An arginine ringed by nonpolar binder side chains marks this largely helical site on Mediator of RNA polymerase II transcription subunit 15. The binder is a 92-residue minibinder, and each mutant is compared with the parent, the best design so far. All structures and binding effects here are computed, not measured.

Target sequence: MDVSGQETDWRSAAFRQKLVSQIEDAMRKAGVAHSKSSKDMESHVFLKAKTRDEYLSLVARLIIHFRDIHNKKSQASVSGKSSF

Starting binder: DNEDDNDVLLVDSILEDNDLDKHIEEFKKIPDGDEKAKDKHIDKMAKSFLKSIGPEKASKFDKASLKNLLRIIAELAKSGGFIRDFEADFFN

A model of the two together, with the target as the first chain:
């Protein structure tokens, strides 16, 4: 808790909650919301990030990961190895 | 007007663009030692992204900051190490 609010805006509870909600939504679409909380995942990313750009990038990477899980489930169902 | 809202908008806008996934897959094919090709590809990704979201949204983003963000995302996707470590902590 070092500085004025402007430089800590990406660390604010309100901002982090918006990103927690985006992670939660992606997890629900991927069908994995029961395994871990989106808050815990955001906290892991928040502790690793050194900058605003890094924090946003890691959050986006998580959401893309969950989107890939959803897409793989859909494609595996449809494409099948033998292409029926 | 709020910087926080613009950052949330940036994440939302990145995820709305289905062509972003294709650009990430192409980035994975670039050899790790070829920094010039990586930089050129990230510039293409940023231009494509800004074009896809329209001029009103594009005016809210600094291109240099966007390219930095896209580079980190693409490198994380290429390495796979972040997701492997993350899954080890949270799913196993």
């Amino acid at each position: 808790m070092d500085v004025s609010g402007q430089e800590t805006d990406w660390r604010s509870a309100a901002f982090r909650q918006k990103l927690v909600s985006q992670i939660e939504d992606a997890m629900r679409k991927a069908g994995v919301a029961h395994s871990k909380s989106s808050k815990d995942m955001e906290s892991h990313v928040f502790l690793k990030a050194k900058t605003r750009d890094e924090y946003l990038s890691l959050v986006a990477r998580l959401i893309i990961h969950f989107r890939d899980i959803h897409n793989k489930k859909s494609q595996a169902s449809v494409s099948g190895k033998s292409s029926f | 007007d709020n910087e926080d809202d613009n950052d949330v908008l940036l994440v939302d806008s990145i995820l709305e663009d289905n062509d972003l996934d294709k650009h990430i897959e192409e980035f994975k094919k670039i050899p790790d030692g070829d920094e010039k090709a990586k930089d050129k590809h990230i510039d293409k990704m940023a231009k494509s992204f800004l074009k896809s979201i329209g001029p009103e949204k594009a005016s809210k983003f600094d291109k240099a900051s966007l390219k930095n963000l896209l580079r980190i995302i693409a490198e994380l996707a290429k390495s796979g190490g972040f997701i492997r470590d993350f899954e080890a902590d949270f799913f196993n």

Which way does predicted affinity shift when binder Ile73 goes to Leu and Phe82 to Lys?

Result: Sharply downward, so the parent stays. In the parent, Ile73 rests against target Ser57 and Ala60, and Phe82 against target Leu58, Arg61 and Leu62. The mutant cannot be placed reliably. Lysine probably suits a patch of leucines and arginine poorly, but neither mutation is tested alone.

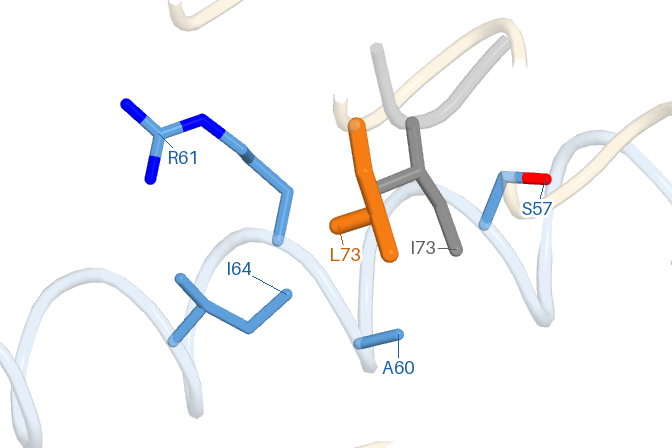
Ile73 to Leu is overlaid on the parent's pose, with the old side chain gray, the new one orange, and target Ser57, Ala60, Arg61 and Ile64 blue. Here and below, any dashes link polar atoms that lie close in one sampled model; the description keeps to bonds found in a majority of the models.

Are binder Glu3 to Asp and Leu15 to Phe bad news for binding?

Result: Yes, predicted binding suffers greatly, and both are dropped. Glu3 only grazes target Arg52, whereas Leu15 lies against target Ile63 and has a backbone hydrogen bond with Arg67. No dependable pose emerges, so crowding by the ring is only an inference.

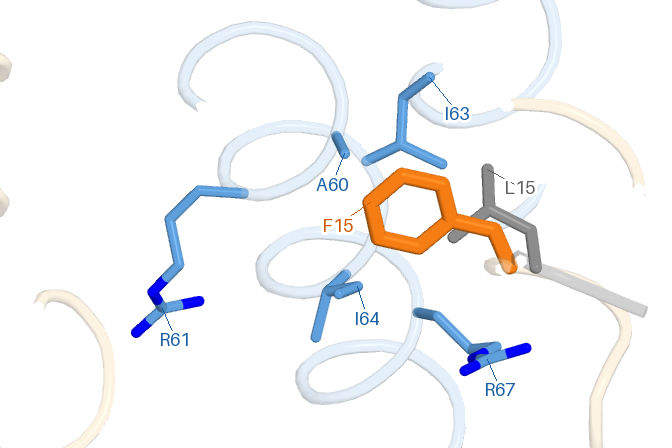
Leu15 to Phe is overlaid on the parent's pose near target Ala60, Ile63, Ile64 and Arg67.

Does binder Leu15 to Thr at least match the parent?

Result: Yes, it surpasses it in predicted binding and becomes the parent. Threonine keeps the contact with target Ile63 and the backbone bond with Arg67, and adds Ala60 and Ile64. Binder Val11 and Asn68 also gain packing against target Ala60 and Asp53, respectively. The smaller side chain may let the first helix settle closer.

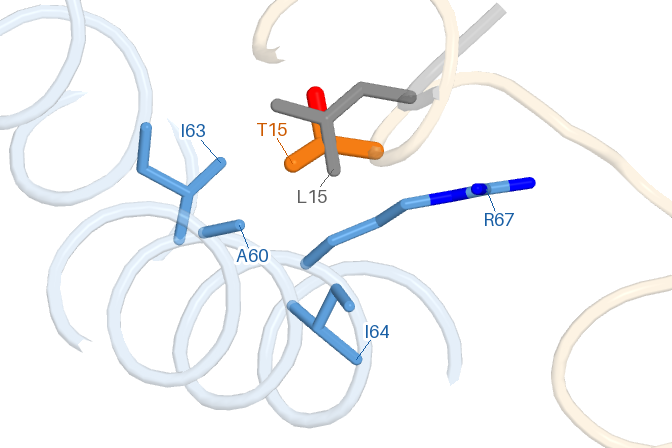
Leu15 to Thr is shown with target Ala60, Ile63, Ile64 and Arg67.

True or false: relative to the parent, binder Glu16 to Asp favors binding.

Result: False; predicted binding is about the same, and Glu16 stays. Both acids only brush target Arg67, so shortening the side chain seems to disturb little.

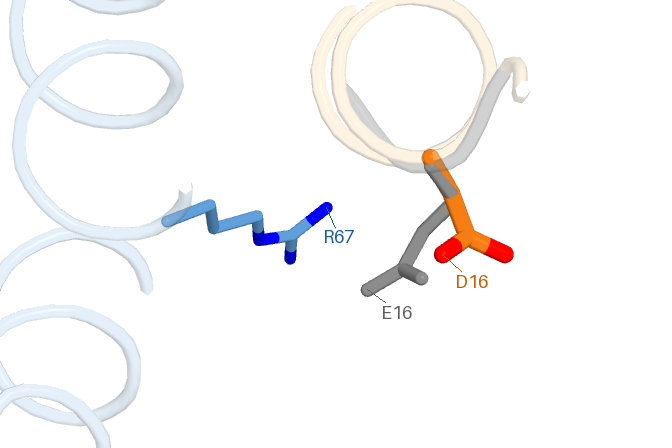
Glu16 to Asp is shown beside target Arg67.

True or false: binder Asp5 to Asn strengthens binding.

Result: False; computed binding is essentially unchanged, and Asp5 stays. A salt bridge with target Lys18 becomes a hydrogen bond, suggesting that a neutral polar partner serves about as well.

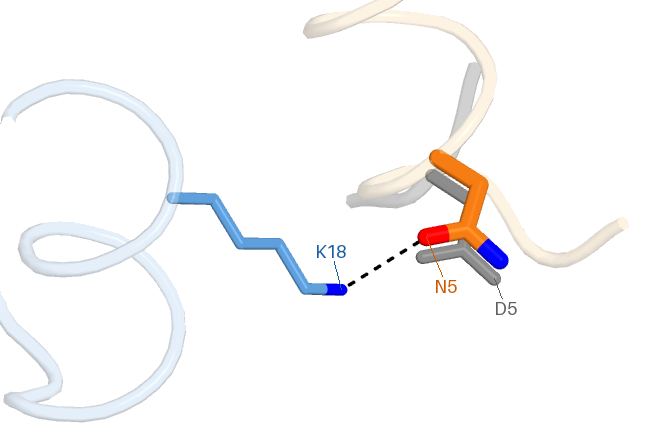
Asp5 to Asn is shown beside target Lys18.

In which direction does binder Leu69 to Pro move affinity?

Result: Neither; predicted affinity holds, and the parent stays. Proline retains the contact with target Asp53 and the backbone hydrogen bond with Ser57 but gives up Leu56. That part of leucine's packing appears dispensable.

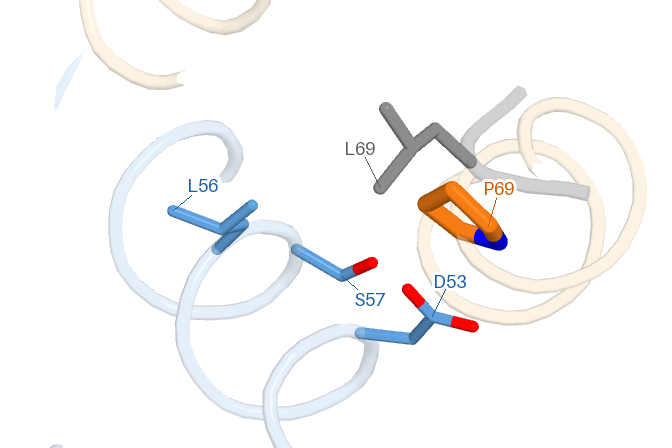
Leu69 to Pro is shown with target Asp53, Leu56 and Ser57.

Is binder Asp1 to Ser bad news for binding?

Result: No, predicted binding rises, and Ser1 is carried forward. Neither residue holds a steady target contact, so direct contacts do not explain the gain. Binder Asp4 gains a salt bridge with target Arg52, but that bridge also appears in the Glu16 to Asp mutant without benefit.

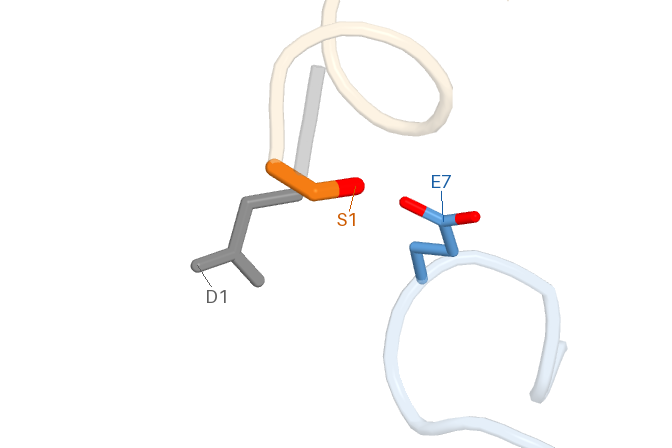
Asp1 to Ser is shown with target Glu7.

The bar is binding at least as good as the parent's. Does binder Asp89 to Tyr clear it?

Result: Yes, it is predicted to surpass the parent, and replaces it. Aspartate scarcely reaches target His44, while tyrosine packs against it, plausibly because its ring offers a broad surface. Elsewhere, target Arg67 gains salt bridges with binder Asp12 and Glu16 and a hydrogen bond with binder Thr15, so the benefit may not be wholly local.

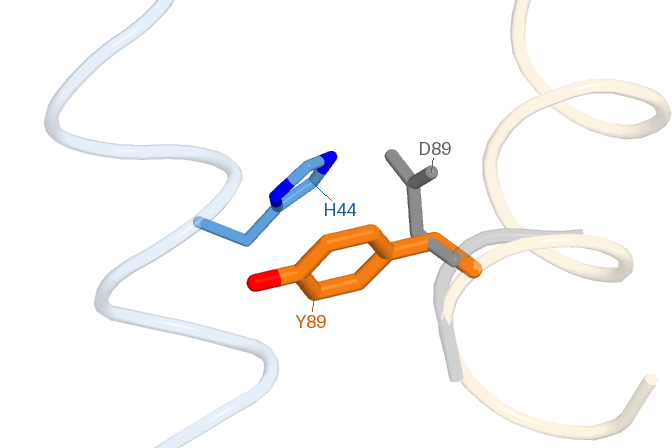
Asp89 to Tyr is shown beside target His44.

True or false: compared with the parent, binder Asp7 to Leu favors binding.

Result: False; it is predicted to disfavor binding strongly, and Asp7 stays. The aspartate lies against target Phe15 and Leu56 and forms a salt bridge with Arg52. The mutant has no trustworthy pose, but leucine cannot supply that charge pairing, a likely reason for the loss.

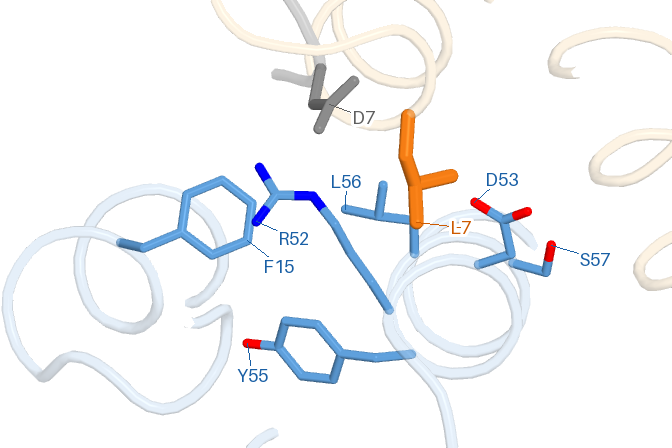
Asp7 to Leu is overlaid on the parent's pose near target Phe15, Arg52 and Leu56.

True or false: binder Asn18 to Pro strengthens binding.

Result: False; modelled binding hardly moves, and the parent stays. Neither residue at this loop position engages the target steadily, and the loop seems to tolerate proline's rigidity.

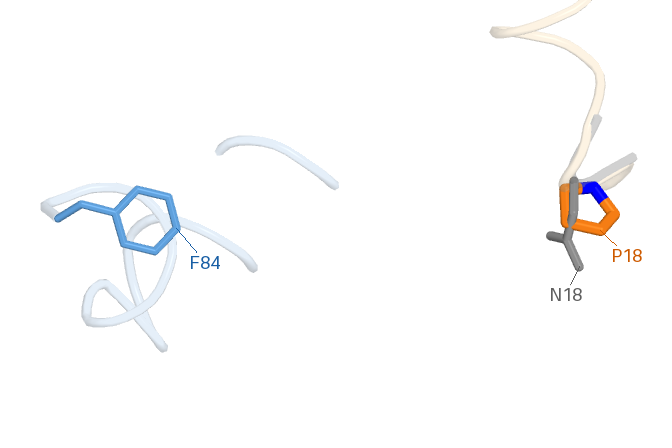
Asn18 to Pro is shown with target Phe84.

Which way do binder Asp12 to Gln and Ala77 to Phe together shift affinity?

Result: Upward; predicted affinity rises, and both are kept. Alanine only skims target Arg61, whereas phenylalanine lies against both Arg61 and Ile64. Binder position 12 loses its salt bridge with target Arg67 and just touches Gln22. The added packing plausibly outweighs the lost bridge, though the two mutations' effects cannot be separated.

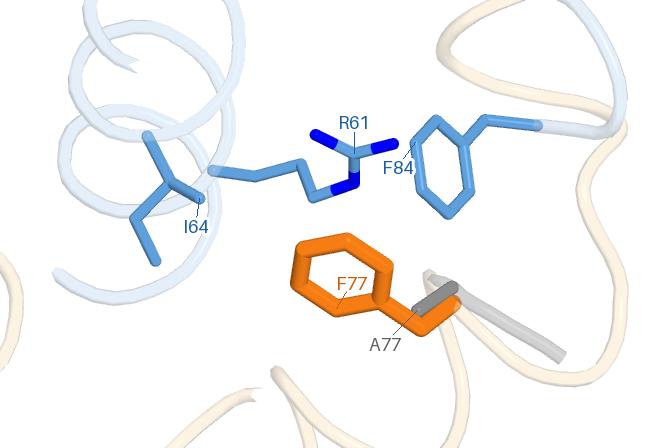
Ala77 to Phe is shown with target Arg61, Ile64 and Phe84.

Is binder Gln12 to Lys bad news for binding?

Result: No, the prediction is neutral, and Gln12 stays. Both side chains make only glancing contact with target Gln22, which may be why the added charge matters little.

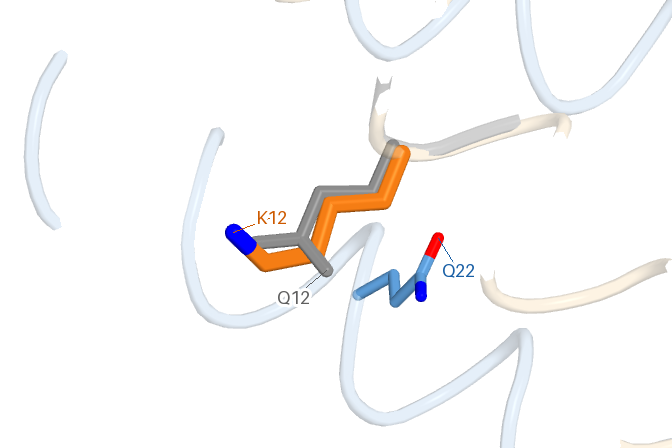
Gln12 to Lys is shown beside target Gln22.

Does a binder with Val8 to Tyr and Thr15 to Leu at least equal the parent?

Result: No, its predicted binding falls short, and both mutations are dropped. Tyr8 adds target Leu19 to valine's contacts with Lys18 and Gln22. Leu15 keeps threonine's packing partners and backbone bond but loses the other hydrogen bond with target Arg67. Binder Asp4, Val11 and Leu20 lose interactions with target Arg52, Ala60 and Ile64, respectively. Extra bulk at either position may unsettle the first helix.

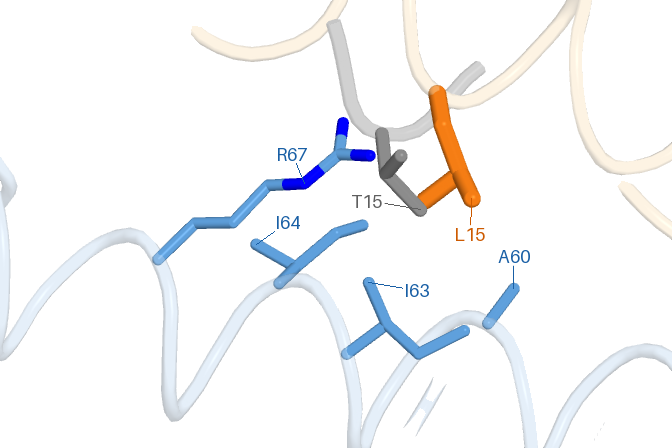
Thr15 to Leu is shown with target Ala60, Ile63, Ile64 and Arg67.

True or false: relative to the parent, binder Glu16 to Gln favors binding.

Result: False; binding is expected to be unaffected, and Glu16 stays. The salt bridge with target Arg67 fades to a light touch, while binder Gln12 gains packing and a hydrogen bond with target Gln22. Either the bridge is worth little or the new contacts offset it.

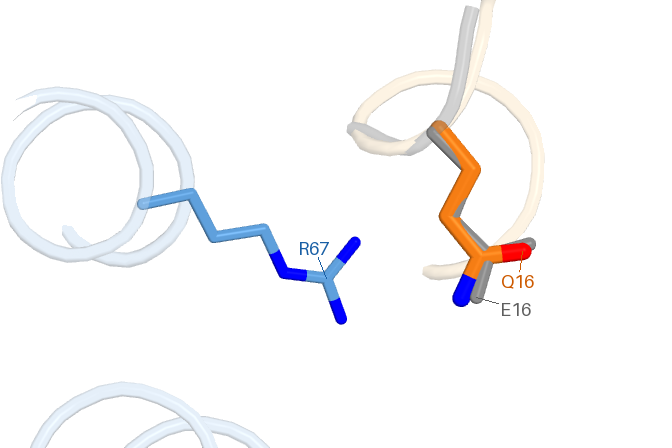
Glu16 to Gln is shown beside target Arg67.

True or false: binder Glu3 to Asn strengthens binding.

Result: False; predicted binding is essentially unchanged, and Glu3 stays. Both residues sit at the fringe of target Arg52, so this negative charge appears to contribute little.

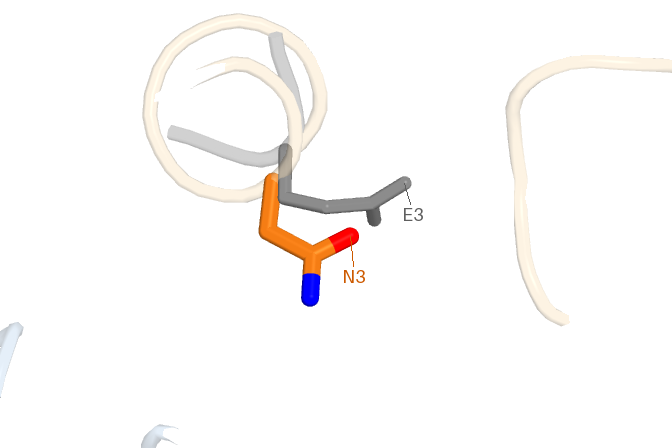
Glu3 to Asn is shown with no target residue close enough to draw.

In which direction do binder Thr15 to Phe and Arg84 to Tyr move affinity?

Result: Steeply downward in the prediction, so the parent stays. Binder position 84 has no lasting target contact before or after. At position 15, the ring meets target Lys29, Ile63 and Arg67, loses Ala60 and Ile64, and keeps only the backbone hydrogen bond with Arg67. Binder Val11 shifts from target Leu56 and Ala60 to Gln22. The ring probably displaces the helix, consistent with the earlier phenylalanine mutant, though neither isolates it.

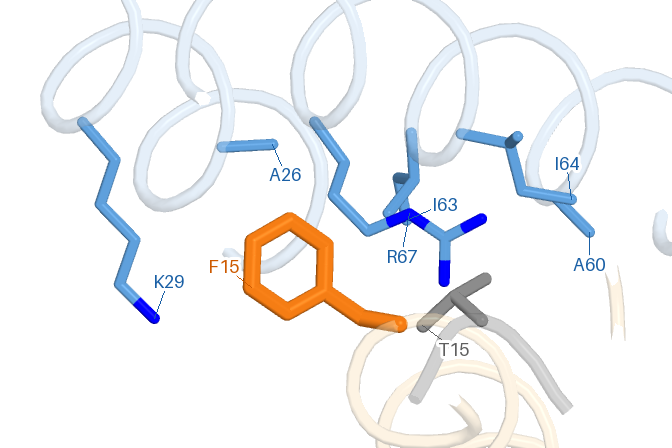
Thr15 to Phe is shown with target Lys29, Ala60, Ile63, Ile64 and Arg67.

Is binder Phe91 to Arg bad news for binding?

Result: No, computed binding is about level, and Phe91 stays. Packing against target Met41 gives way to a faint contact with Lys36. Binder Phe86 and Phe90 also cover target Met41 in the parent, perhaps making this ring redundant.

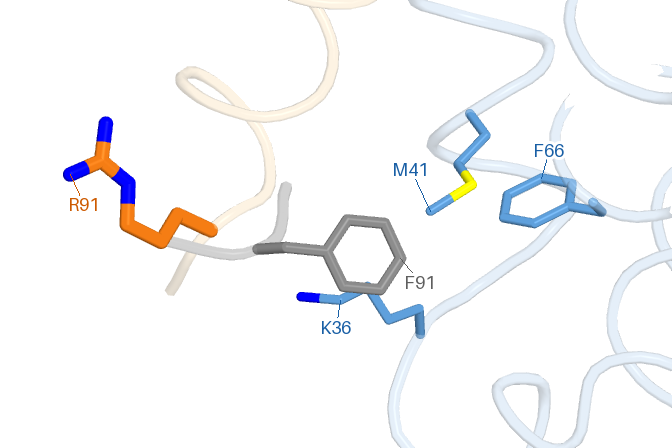
Phe91 to Arg is shown with target Lys36, Met41 and Phe66.

The best design of the series carries Asp1 to Ser, Asp12 to Gln, Leu15 to Thr, Ala77 to Phe and Asp89 to Tyr. Its predicted binding is far better than the starting binder's, and its interface is modelled with confidence.

Final binder: SNEDDNDVLLVQSITEDNDLDKHIEEFKKIPDGDEKAKDKHIDKMAKSFLKSIGPEKASKFDKASLKNLLRIIAELFKSGGFIRDFEAYFFN

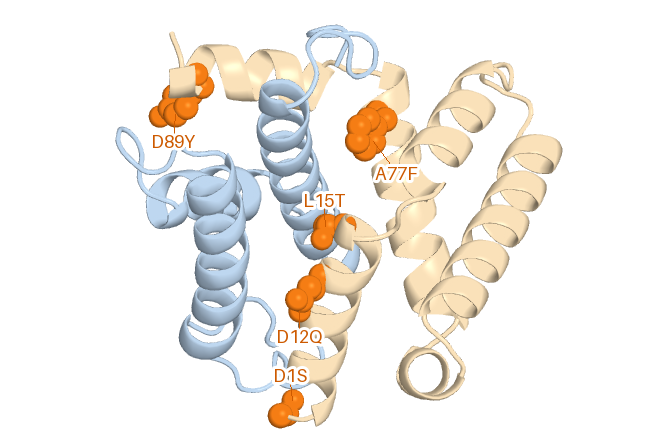
The final complex has the target in pale blue and the binder in pale orange, with side chains that differ from the start as orange spheres.

What does this target want from a binder?

The predictions favor broad nonpolar coverage of its helices. Binder Ile72, Ile73, Leu76, Phe77, Phe82 and Ile83 cover the target face from Asp53 to His65, including Arg61. Binder Phe86, Tyr89 and Phe90 set rings around target Met41 and His44. Tyrosine at 89 is favored on its own, while phenylalanine at 77 is supported only alongside Gln12.

On the binder's first helix, the predictions favor an acid at position 7, facing target Arg52, and a small side chain such as threonine at 15, facing target Ala60, Ile63, Ile64 and Arg67. They disfavor leucine at 7 and, judging partly or wholly from paired mutations, bulk at 15 and lysine at 82. Binder positions 5, 16, 18, 69 and 91 tolerate the substitutions tried, as do position 3 with asparagine and position 12 with lysine.